# Nanobody design against the nitrite reductase (NADH) small subunit

The target is the nitrite reductase (NADH) small subunit from Mycobacteriaceae.

Target sequence: MTLLNDVKTWTTACRYDFLIPNRGVGVLLPDGAQAALFRLDDGTVHAVGNIDPFSGAAVMSRGIVGDRGGRATVQSPIKKQAFALDDGTCLDDPDHSLPVYETRITPDGEVQLAS

Starting nanobody, numbered sequentially along the chain: QVQLQESGGGLVMTGGSLRLSCAVSGRISDDYIMAWFRQAPGKEREFVSGMFLEDSSTYSADSVKDRFTISRDKTKNTVYLQMNSLKPEDTAVYYCAAGRENPGHPEGSVSNYDYWGQGTQVTVSS

Backbone model:
Amino acid sequence: MTLLNDVKTWTTACRYDFLIPNRGVGVLLPDGAQAALFRLDDGTVHAVGNIDPFSGAAVMSRGIVGDRGGRATVQSPIKKQAFALDDGTCLDDPDHSLPVYETRITPDGEVQLAS
Amino acid sequence: QVQLQESGGGLVMTGGSLRLSCAVSGRISDDYIMAWFRQAPGKEREFVSGMFLEDSSTYSADSVKDRFTISRDKTKNTVYLQMNSLKPEDTAVYYCAAGRENPGHPEGSVSNYDYWGQGTQVTVSS
């Protein structure tokens, strides 16, 4: 096999109906990375890295969902910094961010993440 | 502006086959899903089959998954529905639809689709 082009890999995380609004779930991706997946009140899903960069702990899926300035956020349950779910930026310290994973919902009701 | 135009409907005997075409005019980006829906008289419009354009992955309703296949010809900007082993229950108006991927709702919901064709009639006789 020759070199492959860069290709997104879509991984099924769970059923959409499994997600409880404003509660996160942890997702293990094929490359070993750990994501935190959230369903918001408006029904949208978002995925960010599960590792809190301030503590080093894989805890963002247990974070508190909120809103800051019209942007949906997740606040670390340990260190309290808030991260925007749309781009992963730490709103309390712009030098830190979470990786962001694309999401989609299949017609048969599965949530998938791209990595 | 995107416009969708279906063709290929008609009358066919039970057990027969048809291929529907959906010609797409205008630009649709790869973050779209293309889908076929159908509506029988007196019934709600229902999802039949869909394709995420980004990776060409496909999904079909359980009632048709072994008989219908969605496909795409990128060079002709056309999406197809190959319908095999047709049954009288498949009689309906078939619609082509396009929508952006929407993380808020499963992509099989009619509310996820912004563009619709006018439909093509498929009638399966005994």
């Amino acid at each position: 096999m020759t070199l492959l082009n860069d290709v997104k890999t879509w991984t099924t995380a769970c059923r959409y109906d499994f997600l409880i609004p404003n509660r996160g779930v942890g997702v293990l991706l094929p490359d070993g990375a750990q994501a935190a997946l959230f369903r918001l009140d408006d029904g949208t899903v978002h995925a960010v890295g599960n590792i809190d960069p301030f503590s080093g702990a894989a805890v963002m899926s247990r974070g508190i969902v909120g809103d800051r300035g019209g942007r949906a956020t997740v606040q670390s349950p340990i260190k309290k910094q808030a991260f925007a779910l749309d781009d992963g930026t730490c709103l309390d310290d712009p030098d830190h961010s979470l990786p962001v994973y694309e999401t989609r919902i299949t017609p048969d009701g599965e949530v998938q993440l791209a990595s | 502006q995107v416009q969708l135009q279906e063709s290929g409907g008609g009358l066919v005997m039970t057990g027969g086959s048809l291929r529907l075409s959906c010609a797409v005019s205008g630009r649709i980006s790869d973050d779209y899903i293309m889908a076929w829906f159908r509506q029988a008289p007196g019934k709600e419009r229902e999802f039949v089959s869909g394709m995420f354009l980004e990776d060409s992955s496909t999904y079909s309703a359980d009632s048709v998954k072994d008989r219908f296949t969605i496909s795409r010809d990128k060079t002709k900007n056309t999406v197809y529905l190959q319908m095999n082993s047709l049954k009288p229950e498949d009689t309906a108006v078939y619609y082509c639809a396009a929508g952006r991927e929407n993380p808020g709702h499963p992509e099989g919901s009619v509310s996820n689709y912004d563009y619709w064709g006018q439909g093509t009639q498929v009638t399966v006789s005994s």

All structures and outcomes here come from computed predictions, and no affinity has been measured.

Step 1. F52Y may render the binder far less potent than the template (the best design so far, here the starting nanobody). F52, in CDR2, rests against target R104, T106 and P107, whereas the tyrosine variant cannot be placed reliably. The ring's snug site may have no room or partner for an added hydroxyl.

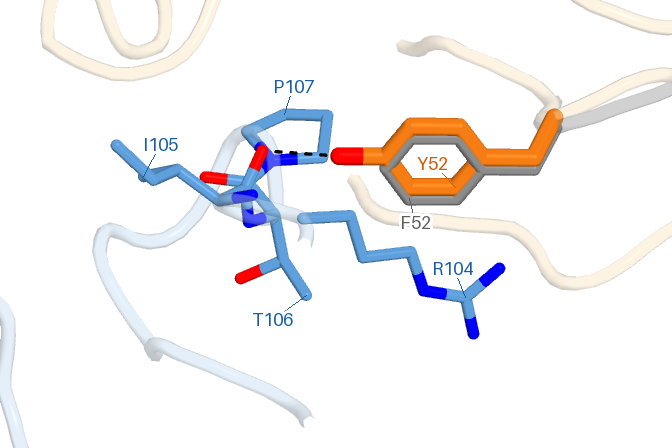
F52Y beside target R104, I105, T106 and P107, with the old side chain gray, the new one orange and target residues blue. In every panel, a dashed line is a polar contact in that particular model; some don't hold up in repeat predictions, and the text doesn't count them.

Step 2. The short version for D55I: likely much worse binding. D55, in CDR2, forms a salt bridge with target R104. Isoleucine has no charge to offer the arginine, which may be why no dependable binding mode emerges.

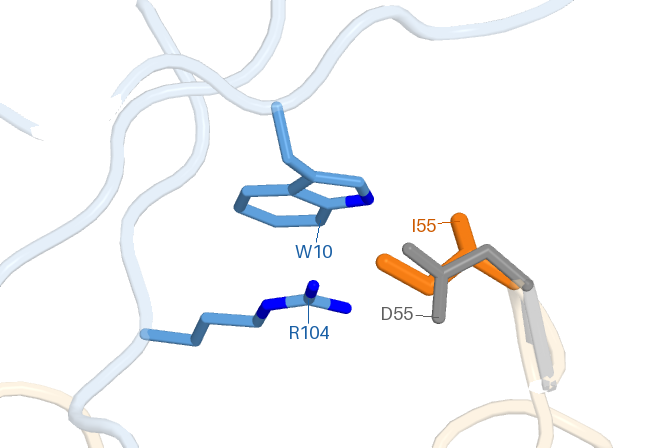
D55I laid onto the template's pose, near target W10 and R104.

Step 3. With E54F on the binder, predicted affinity falls far below the template's. E54, in CDR2, lies against target K8 and forms a salt bridge with it, though it also sits near the like-charged target E102. With phenylalanine the placement becomes uncertain, suggesting that the lost ion pair or the added bulk outweighs any relief of repulsion.

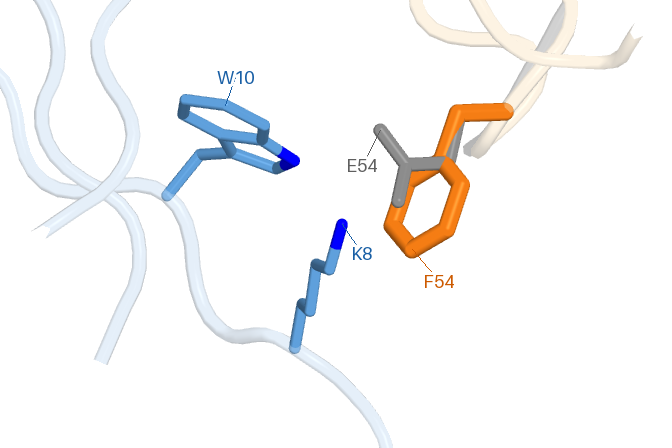
E54F laid onto the template's pose, near target K8 and W10.

Step 4. In the D55H variant, predicted recognition of the target is far poorer. The salt bridge to target R104 is again given up, and the complex is poorly defined. Histidine is polar but not negative, so the position seems to need the charge itself.

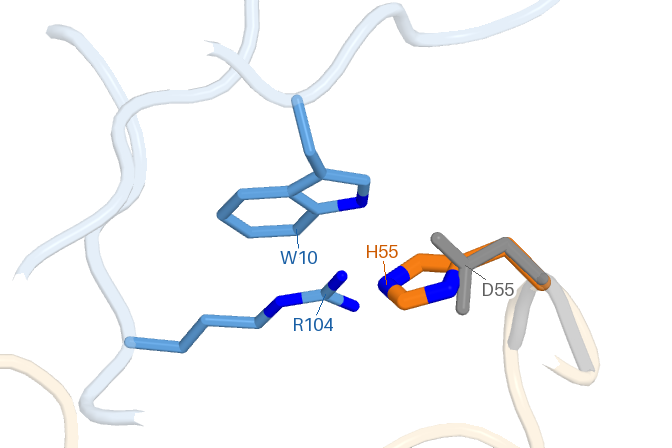
D55H laid onto the template's pose, near target W10 and R104.

Step 5. Y59L may leave the binder less potent than the template. Y59, in CDR2, covers target T106, P107 and D108 and hydrogen-bonds to target Q112. The leucine variant has no trustworthy placement, perhaps because a purely hydrophobic side chain cannot bond to the polar groups around this loop.

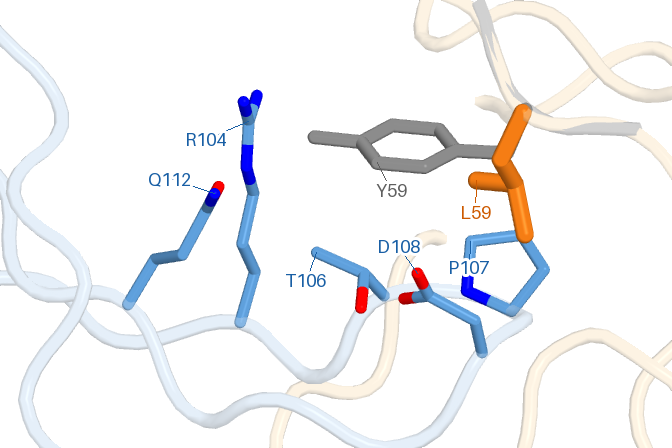
Y59L laid onto the template's pose, near target T106, P107, D108 and Q112.

Step 6. For E101Q, the short version is likely better binding. E101, in CDR3, leans on target R104, and glutamine keeps that contact while adding a hydrogen bond to target E102. The amide can donate to a carboxylate that glutamate would tend to repel, a plausible source of the gain. This variant becomes the template.

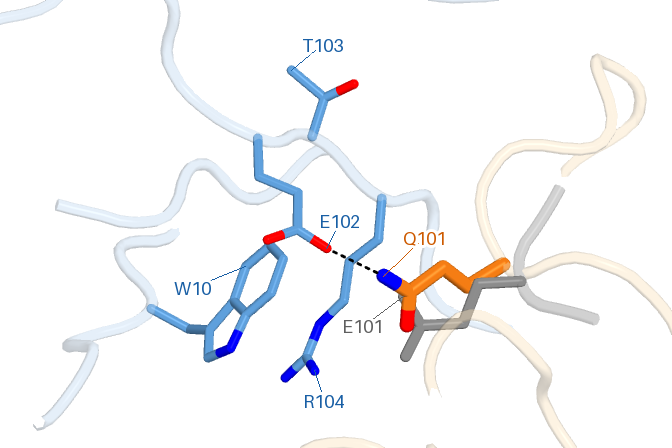
E101Q with target E102, T103 and R104.

Step 7. N102K lowers predicted affinity sharply relative to the template. The binder's N102, in CDR3, hydrogen-bonds to target T103 and the backbone of target V45, while lysine finds no lasting partner. Binder Q101 gains contact with target I105, but binder P103 moves from I105 to target T44, and binder I33 leaves target P107. The long, charged side chain probably cannot hold the loop as the short amide does.

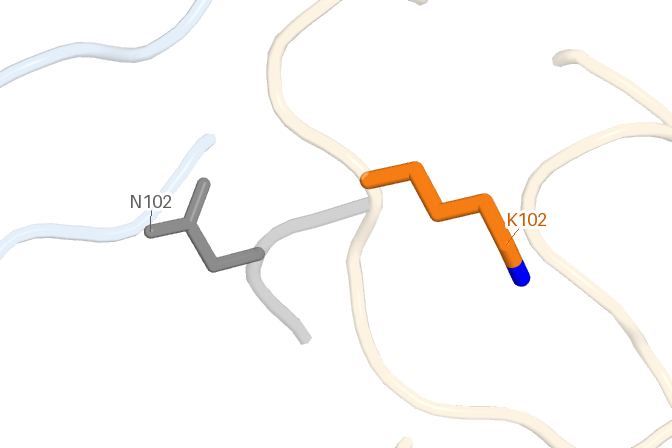
N102K with the old binder laid onto the new pose, and no target residue close enough to draw.

Step 8. In the G99R variant, recognition is predicted to be better. G99, in CDR3, makes no persistent contact, whereas arginine hydrogen-bonds to the backbone of target I105. Its length and guanidinium donors appear to bridge a gap that glycine leaves open. The mutation joins E101Q in the template.

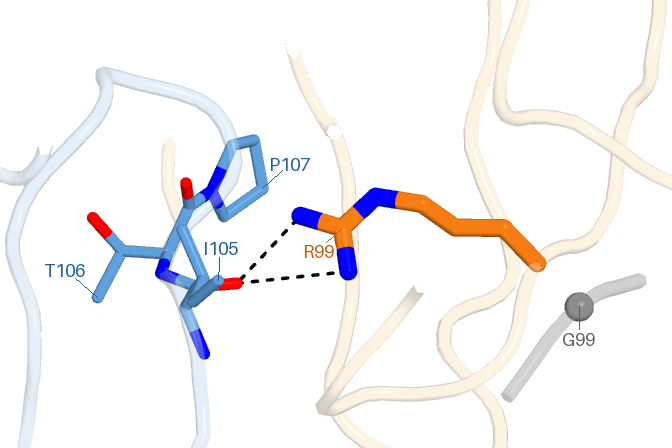
G99R with target I105, T106 and P107.

Step 9. N102Q may make the binder less potent than the template. Glutamine keeps the amide, yet loses the hydrogen bonds to target V45 and T103. The binder shifts: its F47 and Y59 meet target D108 and its G104 backbone pairs with V45, but its R99 and Q101 lose their bonds to target I105. An extra methylene seems enough to misplace the amide.

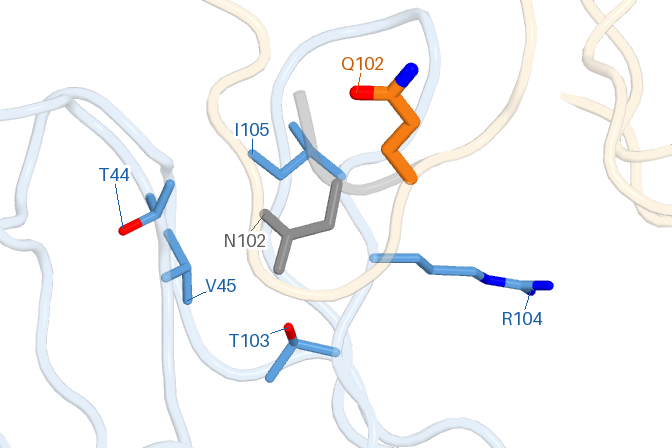
N102Q with target V45, T103 and I105.

Step 10. R99K, in short, likely means worse binding. Lysine keeps the positive charge but not the hydrogen bond to the target I105 backbone. The binder shifts, gaining contacts at target D108 and I105 while its I33, E54 and Q101 lose close contact with target P107, K8 and R104, respectively. Arginine's reach and bonding geometry probably matter more than charge alone.

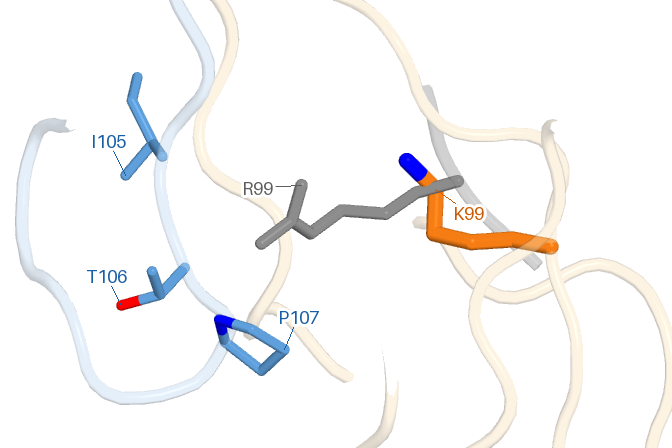
R99K with target I105, T106 and P107.

Step 11. With Y59E, predicted affinity rises above the template's. The tyrosine's contacts with target T106, P107 and Q112 give way to a glutamate that lies against target D108 and hydrogen-bonds to its backbone. Binder F47 also reaches D108 and binder Y113 bonds to the P107 backbone, although binder S57 loses its bond to target R104 and binder E54 sits less closely on target K8. The new backbone bonds may outweigh the repulsion between E59 and D108. The mutation is carried into the template.

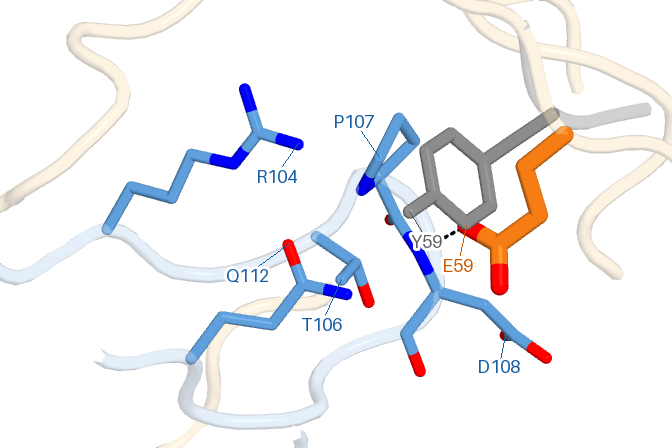
Y59E with target T106, P107, D108 and Q112.

Step 12. In the P106K variant, predicted recognition is essentially intact. The binder's P106, in CDR3, only grazes target R39, D41 and D42. Lysine rests against D42 without forming a salt bridge, and this peripheral contact seems to add little. The template keeps proline.

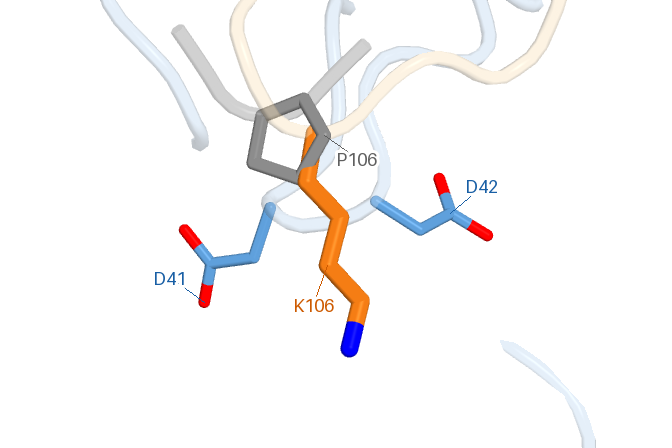
P106K with target D41 and D42.

Step 13. N102D may render the binder less potent than the template. Aspartate matches asparagine in size but lacks its hydrogen-bond donor, and the bonds to target V45 and T103 disappear. Binder E54 also loses its salt bridge to target K8, and binder Q101 leaves target R104. The site appears to need both the right length and a donor.

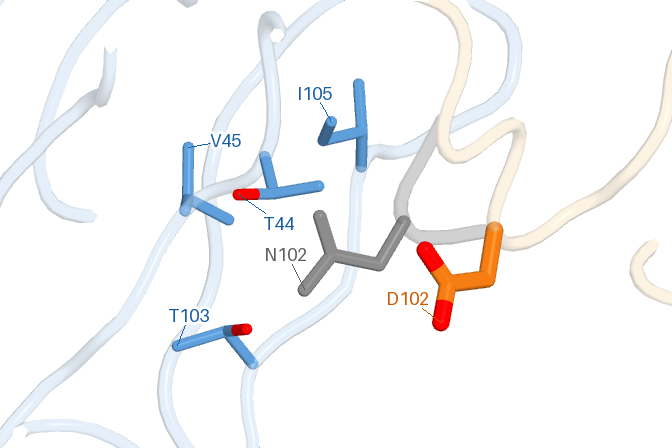
N102D with target T44, V45, T103 and I105.

Step 14. The short version for P103A: likely no real change. The binder's P103, in CDR3, touches target I105, while alanine touches target T44. Binder N102 loses its earlier hydrogen bonds, but the binder backbone at N102 and G104 now pairs with target V45 and G43. These exchanges may roughly cancel, and the template stays as it is.

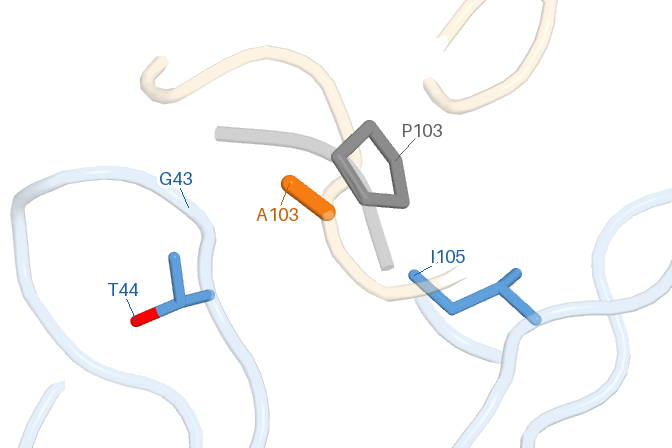
P103A with target G43, T44 and I105.

Step 15. R99I takes predicted affinity far below the template's. Binder R99 by now lies along target I105 and hydrogen-bonds to the backbone of I105 and T106. Isoleucine, shorter and with no side-chain donor, holds no contact. Binder Q101 and N102 also lose their bonds to target I105, V45 and T103, suggesting that arginine helps seat this whole stretch of CDR3.

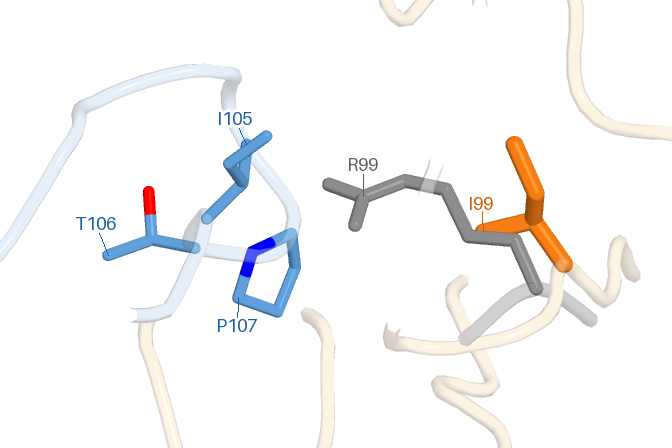
R99I with target I105, T106 and P107.

Step 16. In the E107D variant, recognition is predicted to stay about the same. The binder's E107, in CDR3, merely brushes target R39, and the shorter aspartate has no regular partner. There seems to be little to lose here, and the template keeps glutamate.

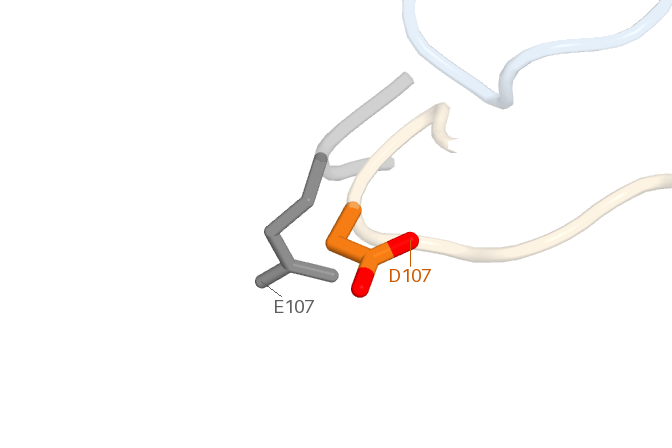
E107D with the old binder laid onto the new pose, and no target residue close enough to draw.

Step 17. G108W may render the binder far less potent than the template. The binder's G108, in CDR3, makes only glancing contact with target Y16, D17 and R39, and the tryptophan variant has no well-defined placement. The indole may crowd the interface, or the loop may need glycine's flexibility.

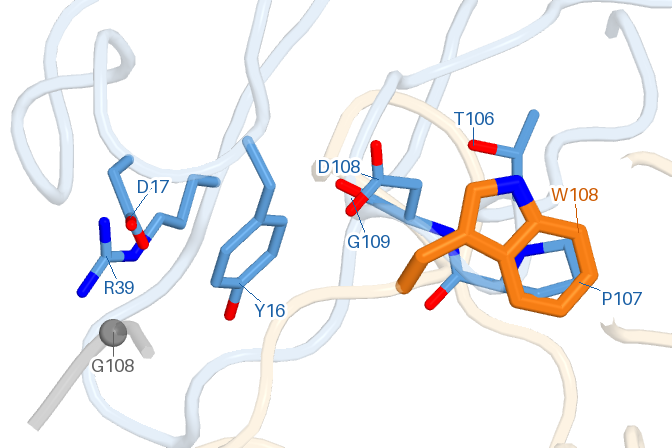
G108W laid onto the template's pose, near target Y16, D17, R39 and T106 to G109.

The best design overall carries Y59E, G99R and E101Q. It is predicted to bind far better than the starting nanobody, and its interface is modelled with confidence.

Final sequence: QVQLQESGGGLVMTGGSLRLSCAVSGRISDDYIMAWFRQAPGKEREFVSGMFLEDSSTESADSVKDRFTISRDKTKNTVYLQMNSLKPEDTAVYYCAARRQNPGHPEGSVSNYDYWGQGTQVTVSS

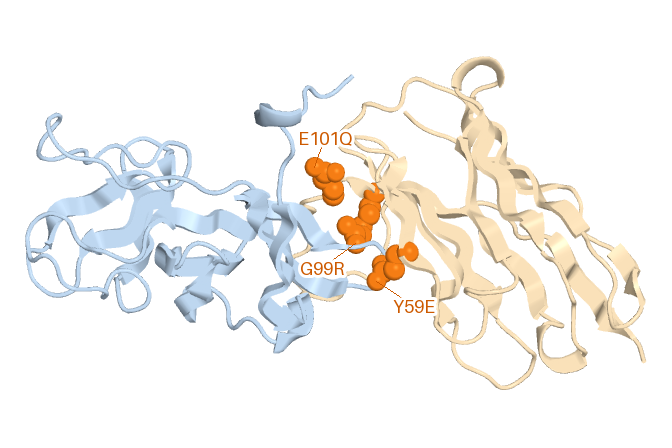
The final complex, with the target pale blue, the binder pale orange and the side chains that differ from the start as orange spheres.

The predictions favor a binder that grips the target's strand and loop from T103 to D108. Binder I33, F47 and F52 supply hydrophobic cover around target P107, with phenylalanine strongly preferred to tyrosine at 52. Acidic side chains at binder 54 and 55 pair with target K8 and R104.

Much of the rest is hydrogen bonding to the target's backbone. The models favor arginine at binder 99 for target I105 and T106, asparagine at binder 102 for target V45 and T103, and glutamate at binder 59 for target D108. At binder 101, near the acidic target E102, neutral glutamine is preferred to glutamate.

The predictions argue against removing the charges at binder 54 and 55, putting leucine at 59 or adding tryptophan's bulk at 108. They also disfavor even close substitutes at 99 and 102. Binder 103, 106 and 107 tolerate the mutations tried, with no predicted gain.